A single glutamate stands out on the helical face of this target site, surrounded there by lysines and leucines. Beside that helix runs a strand edge with a different character: aspartates at one end, then asparagines, a tyrosine and greasy side chains. The target is the carbohydrate diacid transcriptional activator CdaR from Haploplasma axanthum, possibly only one domain of it. Everything said here about structure and binding is computed from modelled complexes of the two proteins; none of it has been measured.

Target sequence: MQFIYFEMKTKINEYSNIIIEIFSQAIDIDNYLINDYNMIIFFNYSTGGIKELVESLASDIYSKFLVYESINYKNKEELEQALKIFLKVKDKLAYNKVYLDNKIFLSEISEVTEDVKKLVLSEYYKDKEMYKTIKIFLENNQNASNASKELFLHRNTLNQRLDKFQVITGFNVKNFIDGYLIYQIVK

Starting binder, the first baseline: MTREEAIENMLSFLFLYVEEYDPNFYNTPKGDIKFDITENDDGTVTATLKVGDKTYKARQRFRD

The predicted pose of the binder on its target:
């Protein structure tokens, strides 16, 4: 389950039909909320191409706006908790920005609080074994052979942990920038 | 899902948003609050919540 959050500096009600029409091209909308200055779309399935849809929307709207796409959550309770956290921290984001992944969100947010860490890391928030795995990997200069020896893991086990972390969070810690961002949390 | 489950799910998200976005909601006089739920012919339900000058709308599909 995912959500997409839209916010505008002007009243959104004039644009809500355009937003729904554009996003219905790629997502099967389950439900949505419309408020004076924002809209939240909930869905389970996307064919992809959300970035192109947001770019198309930007060409049709003269007002400044903010877009955030959540990661995928396994159930309603996790999505609700994530939405609640997002609504608390969204004011730390800049307008005229598109946050279609948590890499951009984490790099641009003005303050990385515990709520921000919980939103970004999802099920891995305060996971001591995953924090240790990533920390040791990064401190070994992203060398899987050296890190696996220090962790007393098979290299395949280390790689499977990092791959699962990427699938859940969207962060590939084998990439320098992704690794730098996550290191600030797990160090 | 059933119509009743759809209404419950829709209102769960609506009031989660209202509680986080509008901290004065619970201090609003009841005479300034209007709340409506409508079942539409297309297999959806809609809610409209007016709180003073603010309007919150929700829509939930329950039948494909």
């Amino acid at each position: 389950m995912q959500f997409i959050y839209f916010e505008m500096k002007t009243k959104i009600n004039e644009y809500s039909n355009i937003i729904i029409e554009i996003f219905s091209q790629a997502i099967d909308i389950d439900n949505y909320l419309i408020n004076d200055y924002n809209m939240i779309i909930f869905f389970n399935y996307s064919t992809g191409g959300i970035k192109e849809l947001v770019e198309s929307l930007a060409s049709d709207i003269y007002s400044k706006f903010l877009v955030y796409e959540s990661i995928n959550y396994k159930n309603k309770e996790e999505l609700e908790q994530a939405l609640k956290i997002f609504l608390k921290v969204k004011d730390k984001l800049a307008y005229n920005k598109v946050y279609l992944d948590n890499k951009i969100f984490l790099s641009e947010i003005s303050e990385v609080t515990e709520d921000v860490k919980k939103l970004v890391l999802s099920e891995y928030y305060k996971d001591k074994e995953m924090y240790k795995t990533i920390k040791i990997f990064l401190e070994n200069n992203q060398n899987a052979s050296n890190a696996s020896k220090e962790l007393f893991l098979h290299r395949n086990t280390l790689n499977q942990r990092l791959d699962k972390f990427q699938v859940i969070t969207g962060f590939n810690v084998k990439n320098f920038i992704d690794g730098y961002l996550i290191y600030q949390i797990v160090k | 899902m059933t119509r009743e489950e759809a209404i419950e799910n829709m209102l769960s998200f609506l009031f989660l948003y209202v509680e986080e976005y509008d901290p004065n909601f619970y201090n609003t006089p009841k005479g300034d609050i209007k709340f409506d739920i409508t079942e539409n012919d297309d297999g959806t339900v809609t809610a409209t919540l007016k709180v003073g000058d603010k309007t919150y709308k929700a829509r939930q599909r329950f039948r494909d």

The glutamate is Glu80, and its helical neighbors include Lys76, Leu79, Leu83, Lys84 and Leu87. The binder, a 64-residue miniprotein, meets them with its helix 1. Its strand 3 lies along the target's edge strand, where the backbones of Lys57, Arg59 and Arg61 hydrogen-bond with those of the target's Ile34, Tyr32 and Asp30.

Trial 1 carries F13E + R59W. On helix 1, Phe13 rests against the target's Leu33, Phe42, Lys76, Leu79 and Glu80; on strand 3, Arg59 covers Tyr32. The F13E + R59W form of the binder is predicted to grip the target about as tightly, so the baseline stays. Glu13 forms a salt bridge with Lys76 but sits near the like charge of Glu80, while Trp59 spreads over Ile29, Asp30, Asn31 and Tyr32. The wider aromatic contact may offset the lost greasy packing.

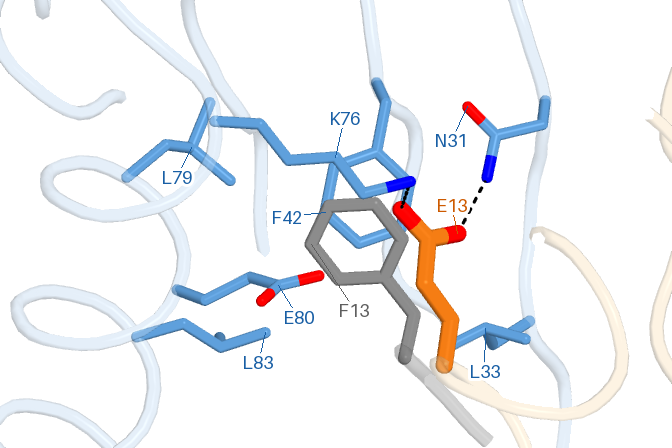
Close-up of F13E, with the old side chain in gray, the new one in orange and target residues, among them Lys76, Glu80, Leu33 and Phe42, in blue. Each close-up shows one of several predicted models, with close polar atoms joined by dashes; a bond that most other predictions lack is treated as absent in the text.

Trial 2 carries Y17N + E20D, both on helix 1. Tyr17 nestles among the target's Leu33, Asn35, Asn38, Ile40 and Leu87 and hydrogen-bonds to Asn38; Glu20 lies against Leu87 and Lys88. When introduced into this binder, Y17N + E20D is predicted to impair binding to the target severely, and the baseline is kept. The model settles on no reliable placement, so there are no new contacts to read. Asparagine lacks tyrosine's ring, which probably leaves the greasy part of this pocket poorly filled.

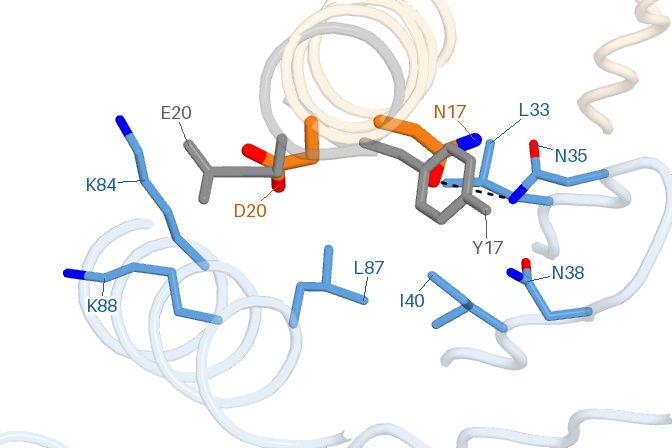
Close-up of Y17N and E20D, with the target's Leu33, Asn35, Asn38, Ile40, Lys84, Leu87 and Lys88.

Trial 3 carries F13L + K54H + R61K. Phe13 has the contacts already described. Lys54, on strand 3, only brushes the target's Asp36, while Arg61 forms a salt bridge with Asp28 and also hydrogen-bonds to the backbone of Ile29. Probably, F13L + K54H + R61K leaves the binder holding the target about as tightly, and the baseline does not change. Leu13 keeps Phe42 and Glu80 only, and His54 has no lasting contact. Lys61 retains the salt bridge, as its positive charge would suggest.

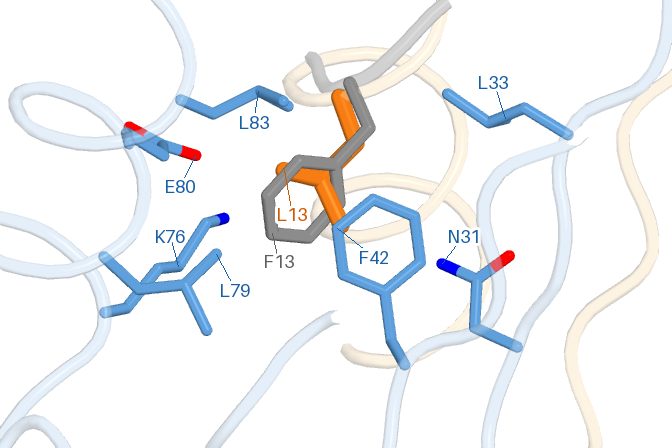
Close-up of F13L, with the target's Asn31, Leu33, Phe42, Lys76, Leu79, Glu80 and Leu83.

Trial 4 carries F13Y + A58R. The first replacement adds a hydroxyl to the ring at position 13; the second puts a long, charged side chain where Ala58, on strand 3, lightly touches the target's Tyr32 and Leu33. The F13Y + A58R form of the binder is predicted to grip the target far less tightly, and the baseline stands. With no dependable pose, the contacts cannot say which replacement matters more. Arginine's bulk beside Leu33 is one plausible problem.

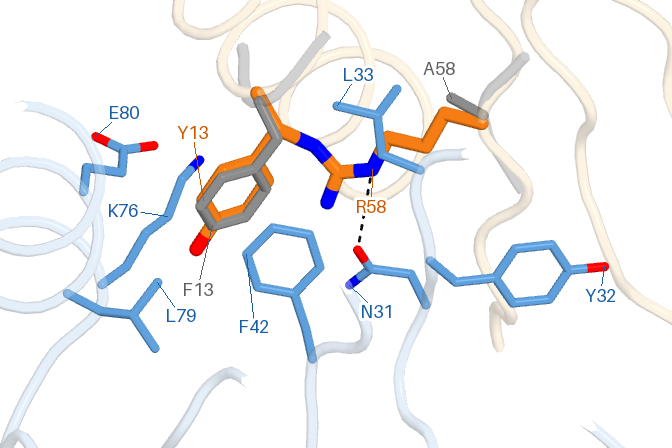
Close-up of F13Y and A58R, with the target's Asn31, Tyr32, Leu33, Phe42, Lys76, Leu79 and Glu80.

Trial 5 carries Y17E + T55V. Tyr17 is the ring set between Leu33, Ile40 and the two asparagines; Thr55, on strand 3, makes slight contact with the target's Ile34, Asn35 and Asp36. When introduced into this binder, Y17E + T55V is predicted to impair binding to the target by a large margin, so neither replacement is carried forward. Again the model offers no trustworthy contacts. A charged carboxylate is probably a poor substitute for an aromatic ring next to leucine and isoleucine.

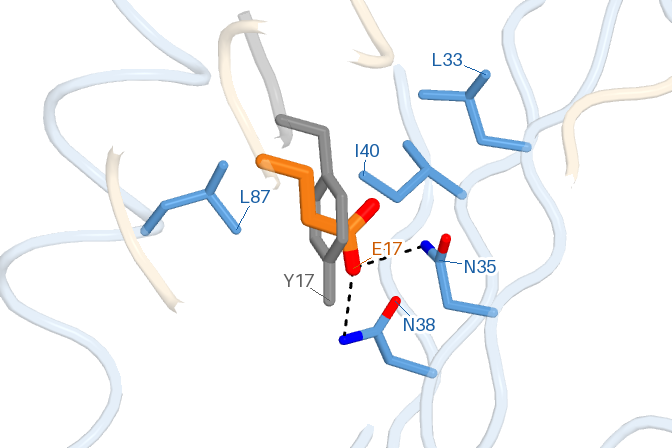
Close-up of Y17E, with the target's Leu33, Asn35, Asn38, Ile40 and Leu87.

Trial 6 carries Y21L + K57T + R59Y. Tyr21, on helix 1, lies against the target's Lys90. On strand 3, Lys57 contributes its backbone pairing with Ile34, and Arg59 covers Tyr32 as well as pairing with it. Probably, Y21L + K57T + R59Y leaves the binder holding the target far more tightly, and this design becomes the baseline. Leu21 has only light contacts, Thr57 now touches Ile34, and Tyr59 covers both Asn31 and Tyr32. Tyr17 also gains contact with Ile34 and hydrogen bonds to the backbone of Asn35 and Asn38. Aromatic packing by Tyr59 may contribute, but the three replacements are not separated.

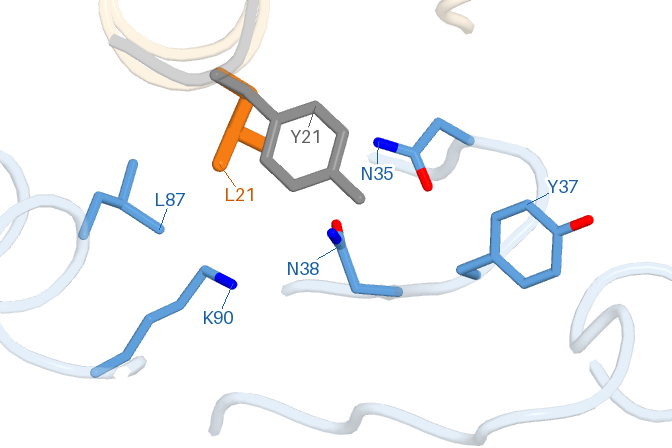
Close-up of Y21L, with the target's Asn35, Tyr37, Asn38, Leu87 and Lys90.

Trial 7 carries L14R + L16F + Y17F, all on helix 1. In the new baseline, Leu14 grazes the target's Leu33, Leu16 sits on Glu80 and Leu83, and Tyr17 combines broad packing with hydrogen bonds to Asn35 and Asn38. The L14R + L16F + Y17F form of the binder is predicted to grip the target far less tightly, and the baseline remains. No firm pose emerges. A charged arginine in place of a leucine near Leu33 is a likely burden, though the other two changes could share the blame.

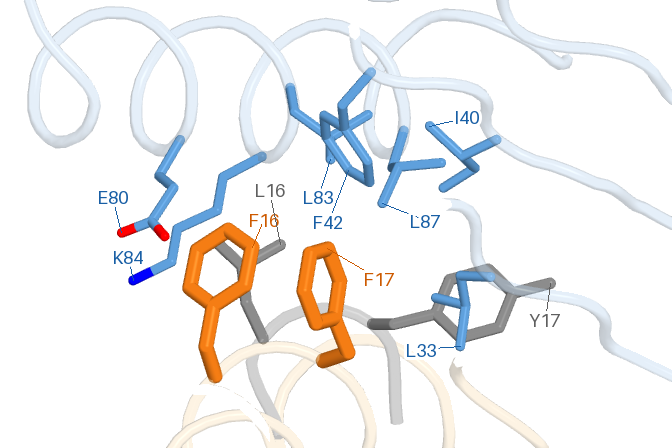
Close-up of Y17F and L16F, with the target's Leu33, Ile40, Phe42, Glu80, Leu83, Lys84 and Leu87.

Trial 8 carries F13L + R61H. Phe13 still covers the same five target residues, and Arg61 now forms salt bridges with both Asp28 and Asp30. When introduced into this binder, F13L + R61H is predicted to have almost no effect on binding to the target, so the baseline is unchanged. Leu13 again keeps only Phe42 and Glu80, and His61 retains just the backbone pairing with Asp30. The binder's Arg63, however, forms a salt bridge with Asp28, which may make up for part of the loss.

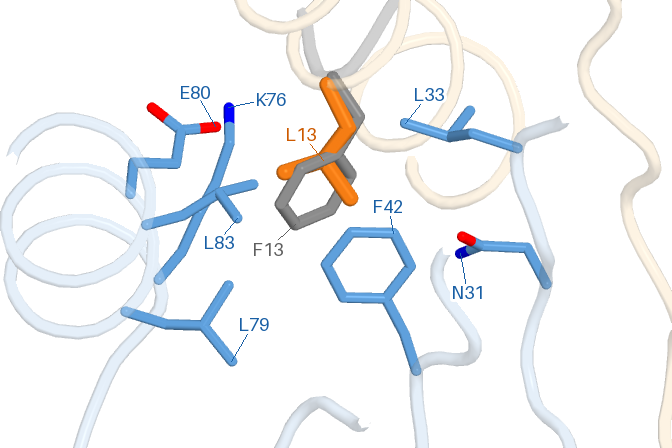
Close-up of F13L in the newer baseline, with the target's Asn31, Leu33, Phe42, Lys76, Leu79, Glu80 and Leu83.

Trial 9 carries E20W + T55N + A58V. Glu20 lies along the target's Lys84 and Leu87, while Thr55 and Ala58 make only light contact with the edge strand. Probably, E20W + T55N + A58V leaves the binder holding the target far less tightly, and the baseline holds. Trp20 keeps its neighbors and adds Lys88, and Val58 now presses on Leu33, yet Phe13 loses Leu33 and Tyr17 loses Ile34. Removing a negative charge from among lysines may hurt, but the contacts don't fully explain so large a drop.

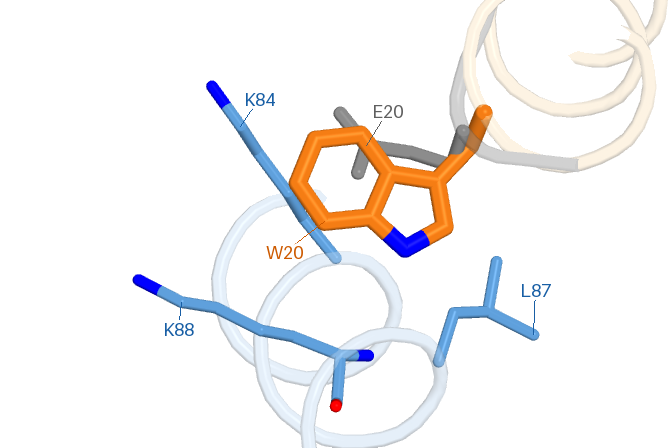
Close-up of E20W, with the target's Lys84, Leu87 and Lys88.

Trial 10 carries L14M + E20D + L21V, again on helix 1. Leu14 grazes Leu33, Glu20 reaches Lys84 and Leu87, and Leu21 lightly touches Asn35, Asn38, Leu87 and Lys90. The L14M + E20D + L21V form of the binder is predicted to grip the target far less tightly, leaving the baseline in place. Asp20 keeps Lys84 but loses Leu87, and Val21 retains only a light touch on Leu87. Both side chains are shorter than those they replace, which may explain the lost reach; Met14 looks much like Leu14.

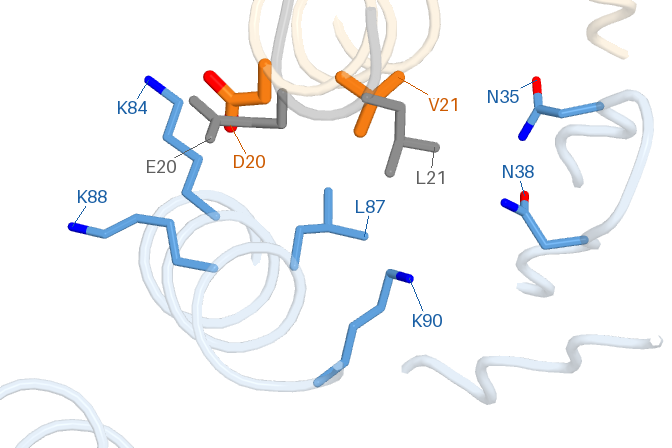
Close-up of E20D and L21V, with the target's Asn35, Asn38, Lys84, Leu87, Lys88 and Lys90.

Trial 11 carries N9H + T57V + Q60N. Asn9, on helix 1, hydrogen-bonds to the target's Lys76; Thr57 touches Ile34 beside its backbone pairing; Gln60, on strand 3, hydrogen-bonds to Asn31 and lies against it. When introduced into this binder, N9H + T57V + Q60N is predicted to leave binding to the target much as it was, and the baseline is retained. His9 still touches Lys76, Val57 keeps the backbone pairing, and Asn60 keeps its hydrogen bond. These are modest changes in size and polarity, which fits the small effect.

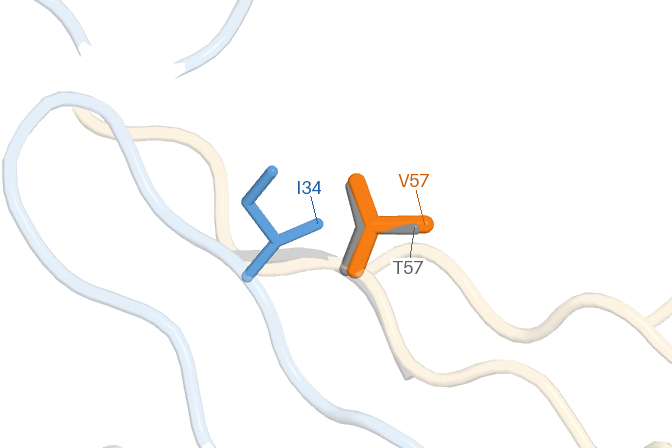
Close-up of T57V, with the target's Ile34.

Trial 12 carries L16E + E20F + L21E. Leu16 sits on Glu80 and Leu83, Glu20 on Lys84 and Leu87, and Leu21 makes its light contacts nearby. Probably, L16E + E20F + L21E leaves the binder holding the target far less tightly, so the baseline is not replaced. Glu16 gains a salt bridge with Lys84 but loses Leu83 and faces the like charge of Glu80. Phe20 rests on Leu87 and Lys88, and Glu21 only grazes Asn35. Repulsion at Glu80 is a reasonable suspect among the three changes.

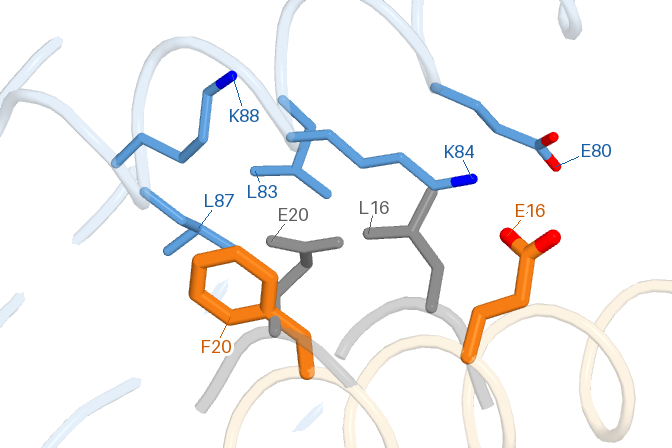
Close-up of E20F and L16E, with the target's Glu80, Leu83, Lys84, Leu87 and Lys88.

Trial 13 carries Y56H + R61K, both on strand 3. Tyr56 lies against the target's Asn35, and Arg61 bridges Asp28 and Asp30. The Y56H + R61K form of the binder is predicted to grip the target about as tightly, and the baseline continues. His56 exchanges packing for a hydrogen bond to Asn35. Lys61 keeps the salt bridge with Asp28 and hydrogen-bonds to the backbone of Ile29, although it gives up the one with Asp30. Preserving positive charge near the aspartates probably limits the cost.

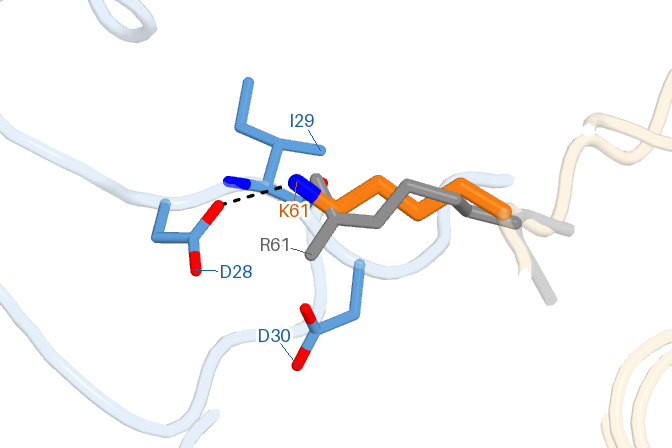
Close-up of R61K, with the target's Asp28, Ile29 and Asp30.

Trial 14 carries L14R + L16E + R61Y. The two helix leucines contact Leu33 lightly and Glu80 and Leu83 more fully, while Arg61 holds the two aspartates. When introduced into this binder, L14R + L16E + R61Y is predicted to impair binding to the target drastically, and the baseline survives. The model gives no reliable new contacts. An acid near Glu80 and the loss of a positive charge near the aspartates are both plausible causes, and they cannot be told apart here.

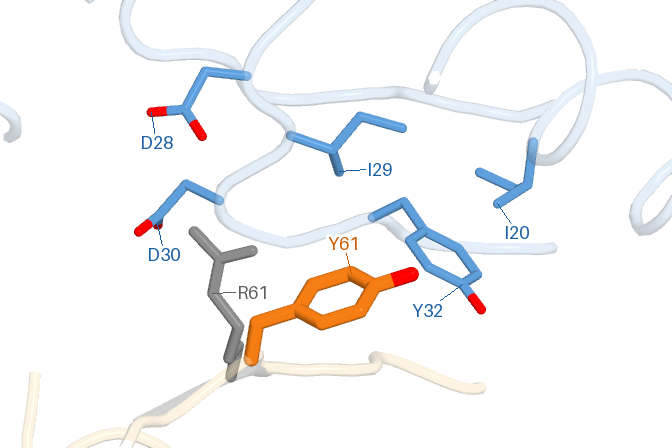
Close-up of R61Y, with the target's Ile20, Asp28, Ile29, Asp30 and Tyr32.

Trial 15 carries A58S + Y59K + R61S along strand 3. Ala58 lightly touches Tyr32 and Leu33, Tyr59 covers Asn31 and Tyr32, and Arg61 bridges Asp28 and Asp30. Probably, A58S + Y59K + R61S leaves the binder holding the target far less tightly, and the baseline stays put. Ser58 gains hydrogen bonds to Asn31 and to the backbone of Tyr32, but Lys59 loses Asn31, and Ser61 keeps only its backbone pairing. Serine carries no charge to answer the aspartates, which may outweigh the added hydrogen bonds.

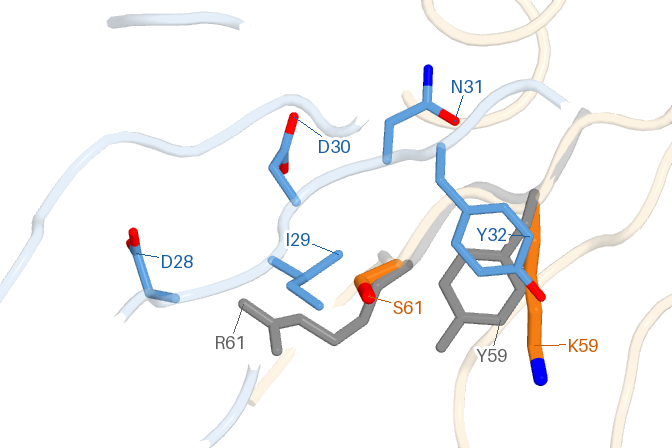
Close-up of Y59K and R61S, with the target's Asp28, Ile29, Asp30, Asn31 and Tyr32.

Trial 16 carries Y17F + Y59W. Tyr17 packs against Leu33, Ile34, Asn35, Asn38 and Ile40 and hydrogen-bonds to both asparagines; Tyr59 covers Asn31 and Tyr32. The Y17F + Y59W form of the binder is predicted to grip the target about as tightly, so the baseline is kept. Phe17 loses every one of those hydrogen bonds but none of the packing, and Trp59 repeats Tyr59's contacts. The ring seems to matter more than the hydroxyl at position 17, unless Trp59 masks a loss.

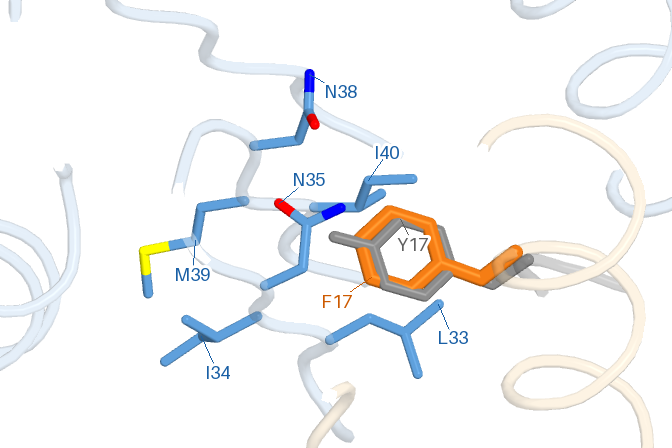
Close-up of Y17F, with the target's Leu33, Ile34, Asn35, Asn38, Met39 and Ile40.

Trial 17 carries F13M + L14Y on helix 1. Phe13 spans Leu33, Phe42, Lys76, Leu79 and Glu80, and its neighbor Leu14 just grazes Leu33. When introduced into this binder, F13M + L14Y is predicted to impair binding to the target greatly, and the baseline is untouched. Met13 keeps Phe42 and Glu80, the same pair that Leu13 kept at little cost. That makes the bulkier, more polar Tyr14 the likelier culprit, although its listed contact is no different from Leu14's.

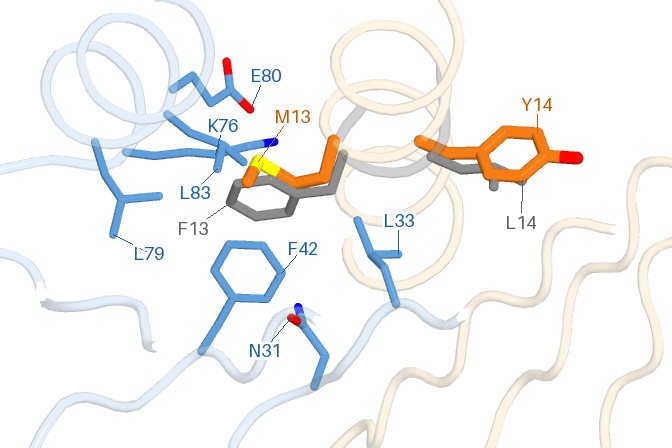
Close-up of F13M and L14Y, with the target's Asn31, Leu33, Phe42, Lys76, Leu79, Glu80 and Leu83.

Trial 18 carries S12D + N27T. Ser12, on helix 1, hydrogen-bonds to the target's Lys76 and Glu80; Asn27, in a loop, has no steady contact with the target. Probably, S12D + N27T leaves the binder holding the target more tightly, by a plain margin, and this design becomes the baseline. Asp12 forms a salt bridge with Lys76, despite lying near the like charge of Glu80, and Thr27 still touches nothing steadily. Opposite charges at Lys76 offer a likely reason, though the pair was not split.

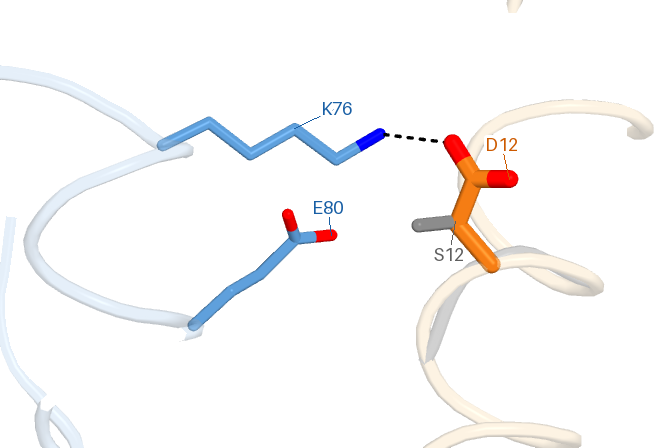
Close-up of S12D, with the target's Lys76 and Glu80.

That last baseline is the best design overall, predicted to bind far more tightly than the start. It carries S12D, Y21L, N27T, K57T and R59Y.

Final binder: MTREEAIENMLDFLFLYVEELDPNFYTTPKGDIKFDITENDDGTVTATLKVGDKTYTAYQRFRD

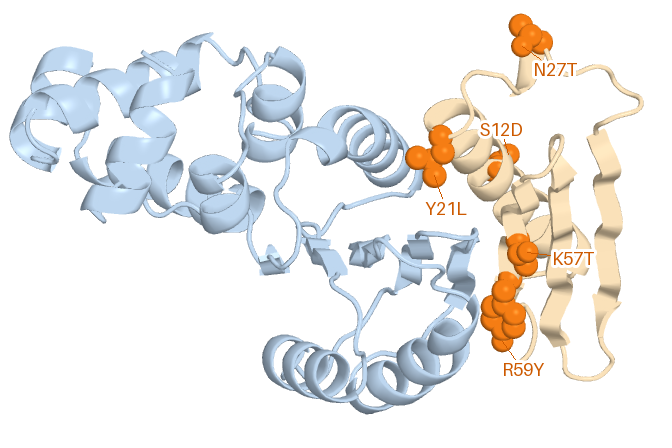
The whole final complex, with the target in pale blue, the binder in pale orange and the side chains that differ from the start as orange spheres.

What the predictions favor is a binder that answers each part of this site in kind. Position 17 calls for an aromatic ring among Leu33, Ile34 and Ile40: tyrosine serves, phenylalanine holds up in one pairing, and the forms with asparagine or glutamate fare far worse. Positions 14 and 16 favor leucine; every design that changes either one loses heavily, though always alongside other replacements. Position 13 is more forgiving, since leucine, and glutamate in one pairing, cost little, but nothing there improves on phenylalanine.

Near the target's lysines, acids look useful. Asp12 pairs with Lys76, and Glu20 forms a salt bridge with Lys84 in the final model. Aspartate, tryptophan and phenylalanine at position 20 all appear in much weaker designs, never alone. An acid at position 16, close to Glu80, is best avoided.

On strand 3, position 59 favors an aromatic side chain over Asn31 and Tyr32, with tyrosine or tryptophan both workable. Position 61 favors a basic one facing Asp28 and Asp30: arginine or lysine, with histidine tolerated once, whereas designs with tyrosine or serine there fall far behind. Position 58 is best left as small alanine, and position 55 as threonine, on evidence that is always shared with other changes. Positions 9, 56, 57 and 60 accept modest replacements, provided the strand's backbone pairing with the target is kept.